# Minibinder mutations against a ribonuclease P protein

The target was the protein component of ribonuclease P from Betaproteobacteria, part of the enzyme that trims the 5′ leader from precursor tRNA. The site combined a largely hydrophobic helical face near its C terminus with neighbouring strands and loops.

Target sequence: MINSKNFSNSYAKEKRIIKKKDFSAILRLRPIHKTSHFYLYIRSNKFGKNRFGIIVSKRFAPRSVTRSTIKRIARELFRHSYFFPYIDCVVRLYKPINIKSDPAITTMLKHLLRSELRELLKINDLINKITVNFNYITKN

Starting minibinder, 90 residues: DDYEFYRDLPEFKEAMRAGKERVGIPYRLARRIAKRLLRMAKAGASDEELDAYIAPYVKGLTPEQIAILREAIFLILYAVLFAGDENADD

All structures and changes in binding described here were computed, and none was measured. Each round placed one binder mutation on the best design so far.

## Around the target's C-terminal helix

Round 1 tried R70F in binder helix 5, where the arginine lay against target F84, T131 and F134. In the prediction, R70F appeared to compromise binding. The variant could not be placed on the target with confidence, so no contacts were available to explain the loss. R70 stayed.

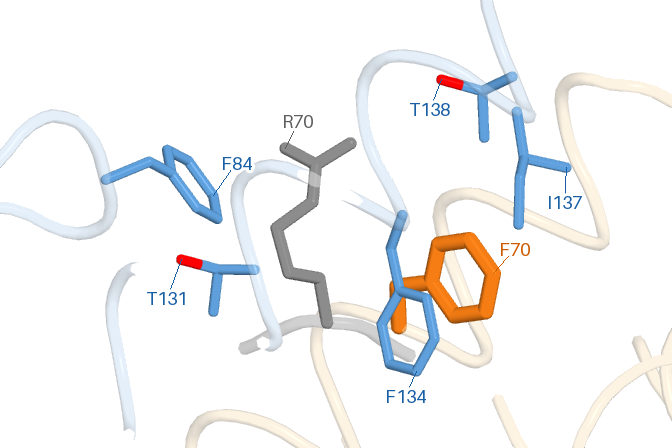
Binder R70F beside target F84, T131 and F134, with the old side chain gray, the new one orange and the target's residues blue. In every panel, a dashed line is a polar contact in that particular model; the text follows the consensus of the predictions, so the two can differ.

Round 2 made L61V in a binder loop, at a leucine with no consistent target contact. The mutation lowered predicted affinity and was dropped. No reliable bound arrangement emerged. The shorter, branched valine may have disturbed the loop between helices 4 and 5, though the contacts offered no evidence.

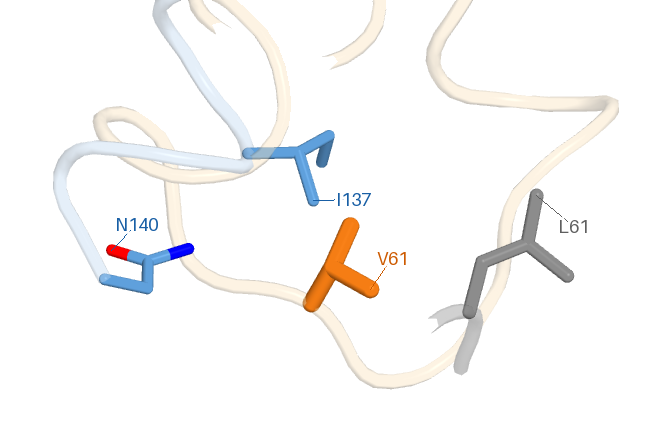
Binder L61V, laid onto the earlier design's pose, with target I137 and N140.

Round 3 introduced A41M in binder helix 3, where the alanine rested on target I130. The modelled binder underperformed the best design so far, and its position on the target was uncertain. Methionine was perhaps too long for a spot where the helices approached closely. A41 stayed.

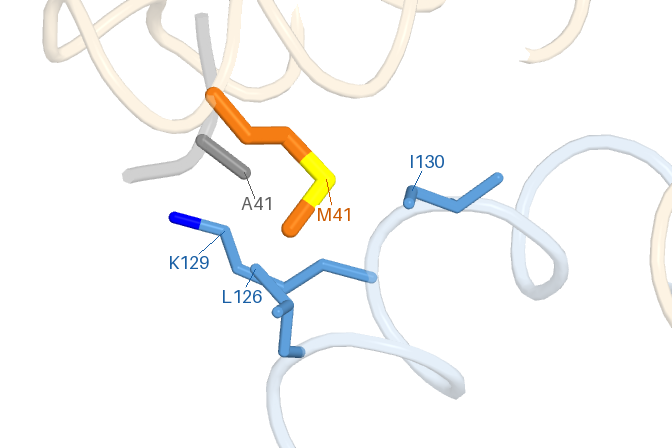
Binder A41M with target L126, K129 and I130.

Round 4 tested D51R in binder helix 4, where the aspartate only grazed target N133. The computed binding call was a gain. The arginine hydrogen-bonded to target N133 and lay against both it and Y136. Binder K42 also met target L126, binder D47 hydrogen-bonded to target N133, and binder I54 reached target I137, while binder L38 and I66 lost target I130 and F134, respectively. Arginine's length probably let it offer both a packing surface and a hydrogen-bond donor where aspartate fell short. D51R was carried forward.

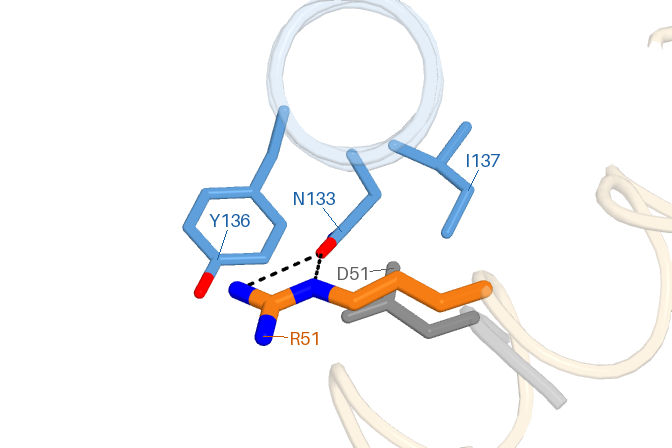
Binder D51R beside target N133, Y136 and I137.

Round 5 tried I54Y, one turn along helix 4, where the isoleucine touched target N133, F134 and I137. For predicted binding, this presumably left the binder inferior to the best design so far. Tyrosine kept those partners and hydrogen-bonded to the backbone of target N133 and F134, while binder V58 shifted from target T138 to I137. The added bonds may not have repaid the cost of removing the hydroxyl from water. I54 stayed.

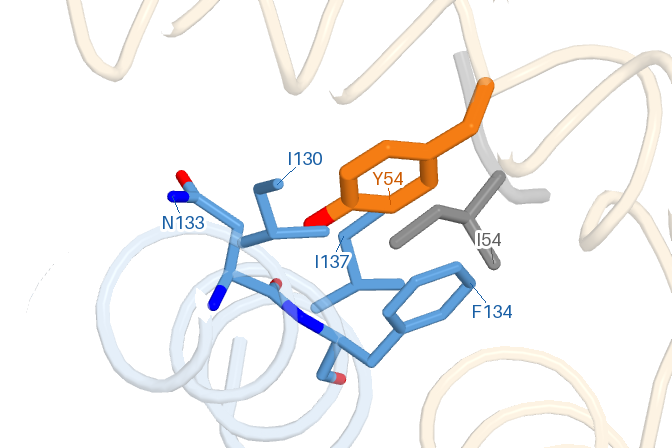
Close-up of binder I54Y and target I130, N133, F134 and I137.

## Helix 5 between the target's helix and strands

Round 6 made R70W, replacing an arginine that now touched target F134 and hydrogen-bonded to target N135. In the prediction, the mutation appeared neutral. Tryptophan gave up that bond but spread over target F84, P85, I130, T131 and F134. Its broad ring may have compensated in a way the smaller phenylalanine could not, although R70F had been tested without D51R. R70 was retained.

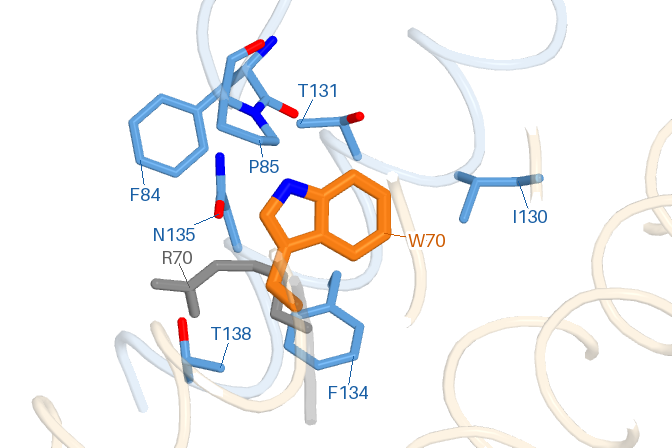
Binder R70W with target F84, P85, T131, F134 and N135.

Round 7 tested F74L, at a ring that sat against target F84, P85, I87 and I127. The mutation spared predicted affinity. Leucine touched target F84 and T131, while binder L37 picked up target F134 and binder R51 picked up target I137. A smaller hydrophobic side chain seemed adequate, possibly helped by those adjustments, but F74 stayed.

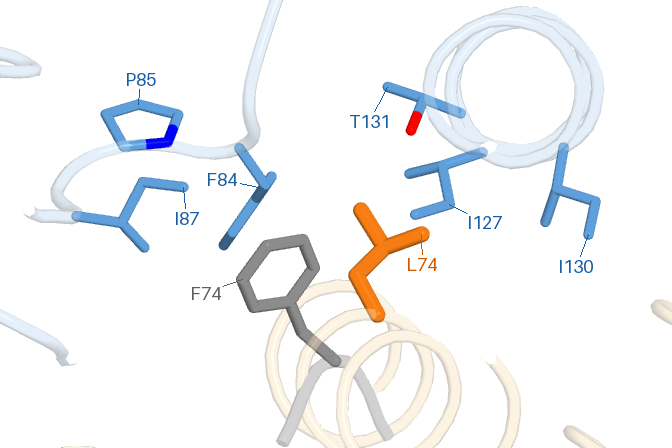
Binder F74L near target F84, P85, I87, I127 and T131.

Round 8 assessed Y78L, a turn further along, where the tyrosine contacted target I32, I42 and I127. The binder was predicted to outperform the best design so far. Leucine held on to target I32 and I42 in the strands. Elsewhere, binder Y6 gained a hydrogen bond to the backbone of target R30, and binder L37 and L38 met target F134 and I130, respectively, although contacts with target P85 and T138 lapsed. A compact, nonpolar side chain probably suited this isoleucine patch and let the binder settle. Y78L was carried forward with D51R.

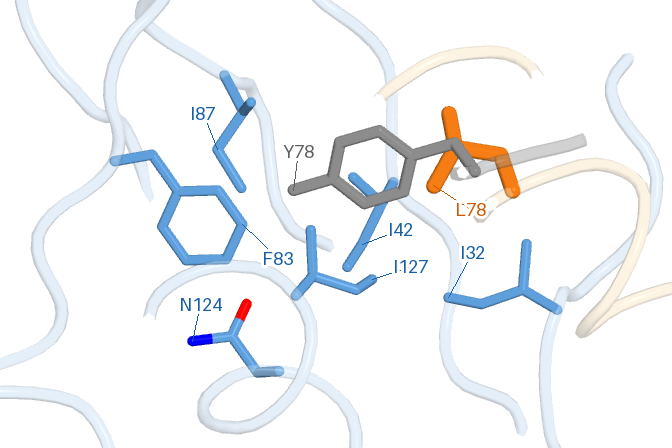
Close-up of binder Y78L and target I32, I42, I87 and I127.

Round 9 tried F74Y, with the phenylalanine now among target I42, S44, I87, I127 and T131. The computed call was a loss of binding strength. Tyrosine kept target I87, I127 and T131 but lost I42 and S44. Since leucine had been tolerated, the likely problem was a polar hydroxyl in a mostly hydrophobic pocket. F74 was retained.

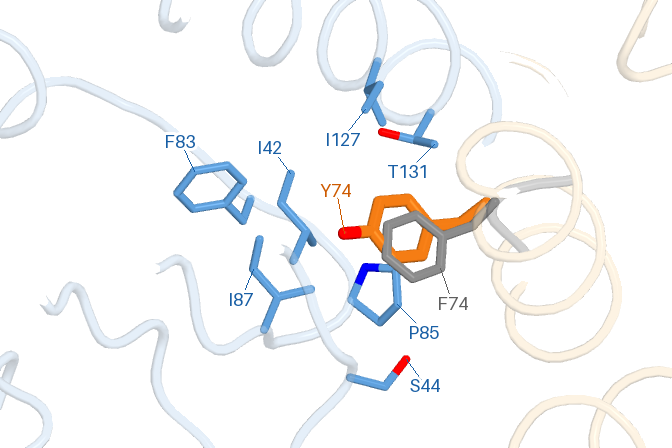
Binder F74Y with target I42, S44, I87, I127 and T131.

## Helix 3 against target I130 and F134

Round 10 made L37M, at a leucine lying across target I130 and F134. In modelled binding, this presumably put the binder on par with the best design so far. Methionine kept both partners, although binder I54 and V58 lost target I137 and binder I66 lost target T138. A flexible chain of similar volume apparently fitted the same space. L37 stayed.

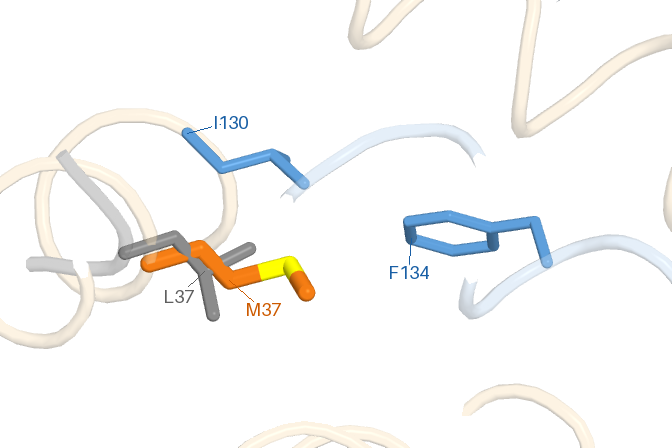
Binder L37M beside target I130 and F134.

Round 11 tested A41G, removing the methyl group that touched target I130. The change appeared neutral for predicted binding. Glycine only brushed target L126, and several other contacts lapsed, including that of binder L38 with target I130. Taken with A41M, this suggested that smallness mattered more here than the methyl contact itself. A41 was retained.

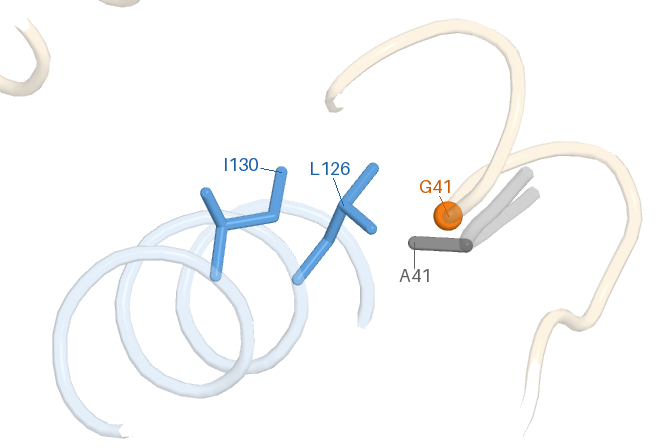
Binder A41G with target L126 and I130.

Round 12 introduced L37F, again replacing the leucine on target I130 and F134. The mutation severely compromised predicted affinity. The ring still touched both residues, but binder L38 lost target I130, binder I54 lost target N133, and binder R70 lost target T131. Unlike methionine, a rigid ring may have wedged the helices apart, though the contacts alone did not explain so large a drop. L37 stayed.

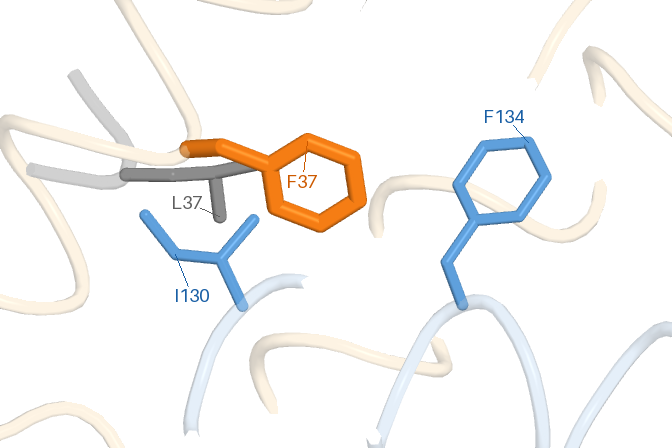
Close-up of binder L37F and target I130 and F134.

## The edge near target R30

Round 13 assessed F82A in binder helix 5, where the phenylalanine covered target R30, P31 and I32. The modelled binder outperformed the best design so far by a wide margin. Alanine touched only target I32, while D2 and Y6 of binder helix 1 now packed against target R30. Removing the ring probably made room for helix 1 to close on this target loop. F82A was carried forward with D51R+Y78L.

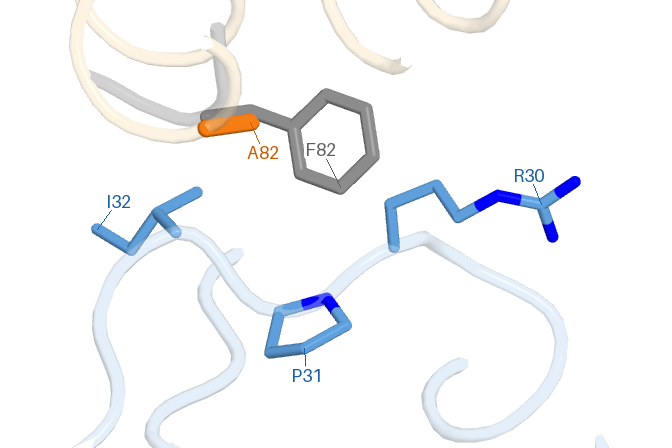
Binder F82A beside target R30, P31 and I32.

## The flanks of the site and beyond

Round 14 tried I54F, at the binder isoleucine touching target N133, F134 and I137. The predicted binding call was no change. Phenylalanine kept the same partners. Binder I66 gained target I137 as binder R51 lost it, and binder L50 lost target N133. Tolerance of this ring pointed to the hydroxyl as the trouble with I54Y, although the surrounding design had since changed. I54 stayed.

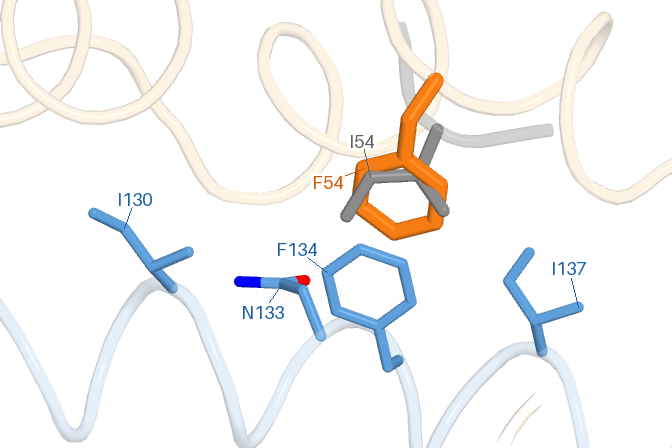
Binder I54F with target I130, N133, F134 and I137.

Round 15 made F5I in binder helix 1, where the ring leaned on target L29 and R30. The variant was presumably level with the best design so far in computed binding. Isoleucine kept only target L29, but binder Y6 and L9 joined it there, and binder E11 formed a salt bridge with target R43. These additions may have offset the smaller side chain and a lost contact between binder F74 and target I42. F5 was retained.

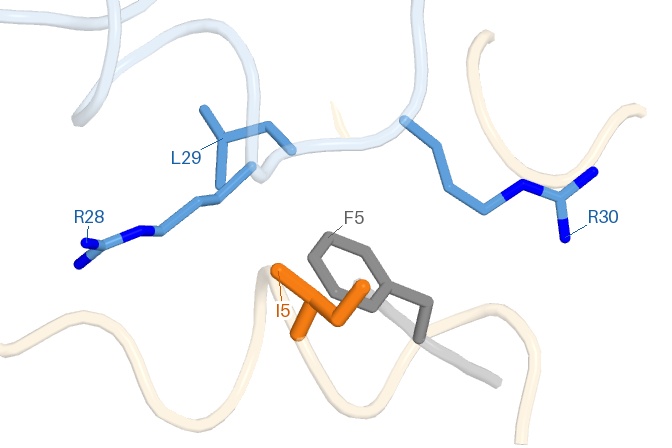
Binder F5I near target R28, L29 and R30.

Round 16 tested S46T in the binder loop before helix 4, where the serine made glancing contact with target K129. Predicted binding appeared unaffected. Threonine skimmed the same lysine, so its extra methyl probably found nothing to pack against. S46 stayed.

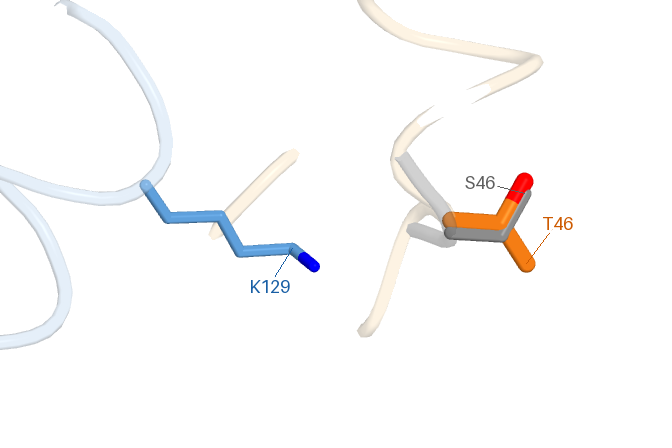
Close-up of binder S46T and target K129.

Round 17 introduced L29K in binder helix 3, at a leucine without a lasting target contact. The mutation left predicted affinity about the same. Lysine did not engage the target either, as would be expected for a position away from the interface, and it was not adopted.

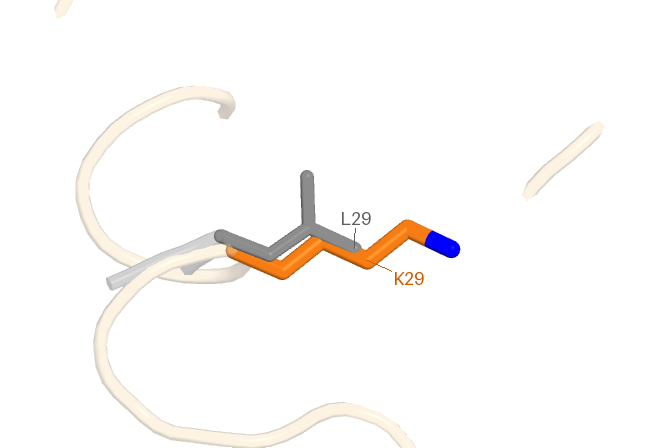
Binder L29K, with no target residue near enough to be drawn.

## The whole interface

The best design overall was D51R+Y78L+F82A. It was predicted to bind far better than the starting design, and its interface was modelled with confidence.

Final sequence: DDYEFYRDLPEFKEAMRAGKERVGIPYRLARRIAKRLLRMAKAGASDEELRAYIAPYVKGLTPEQIAILREAIFLILLAVLAAGDENADD

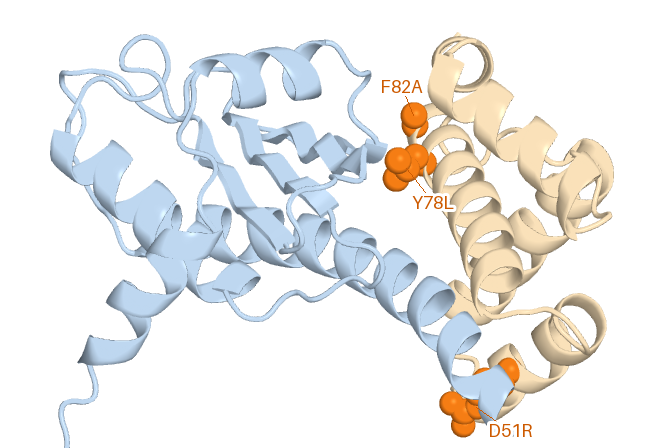
The whole final complex, with the target pale blue, the binder pale orange and the side chains that differ from the start as orange spheres.

The predictions favored a hydrophobic cradle for target I130 and F134, formed by binder L37, L38, A41, I54, V58, I66, L69, I73 and L77. Position 37 accepted leucine or methionine, position 41 alanine or glycine, and position 54 isoleucine or phenylalanine. At the rim, the predictions favored arginine over aspartate at binder position 51, reaching target N133 and Y136, and either arginine or tryptophan at binder position 70.

Toward the target's strands, they favored nonpolar binder side chains of modest size: phenylalanine or leucine at 74, leucine at 78, and alanine at 82, with helix 1 resting on target R30. They disfavored tyrosine at binder positions 54, 74 and 78, methionine at 41, valine at 61 and phenylalanine at 70. Most strongly, they argued against phenylalanine at 37 and 82, where the ring touched the target but seemed to keep the rest of the binder from fitting closely.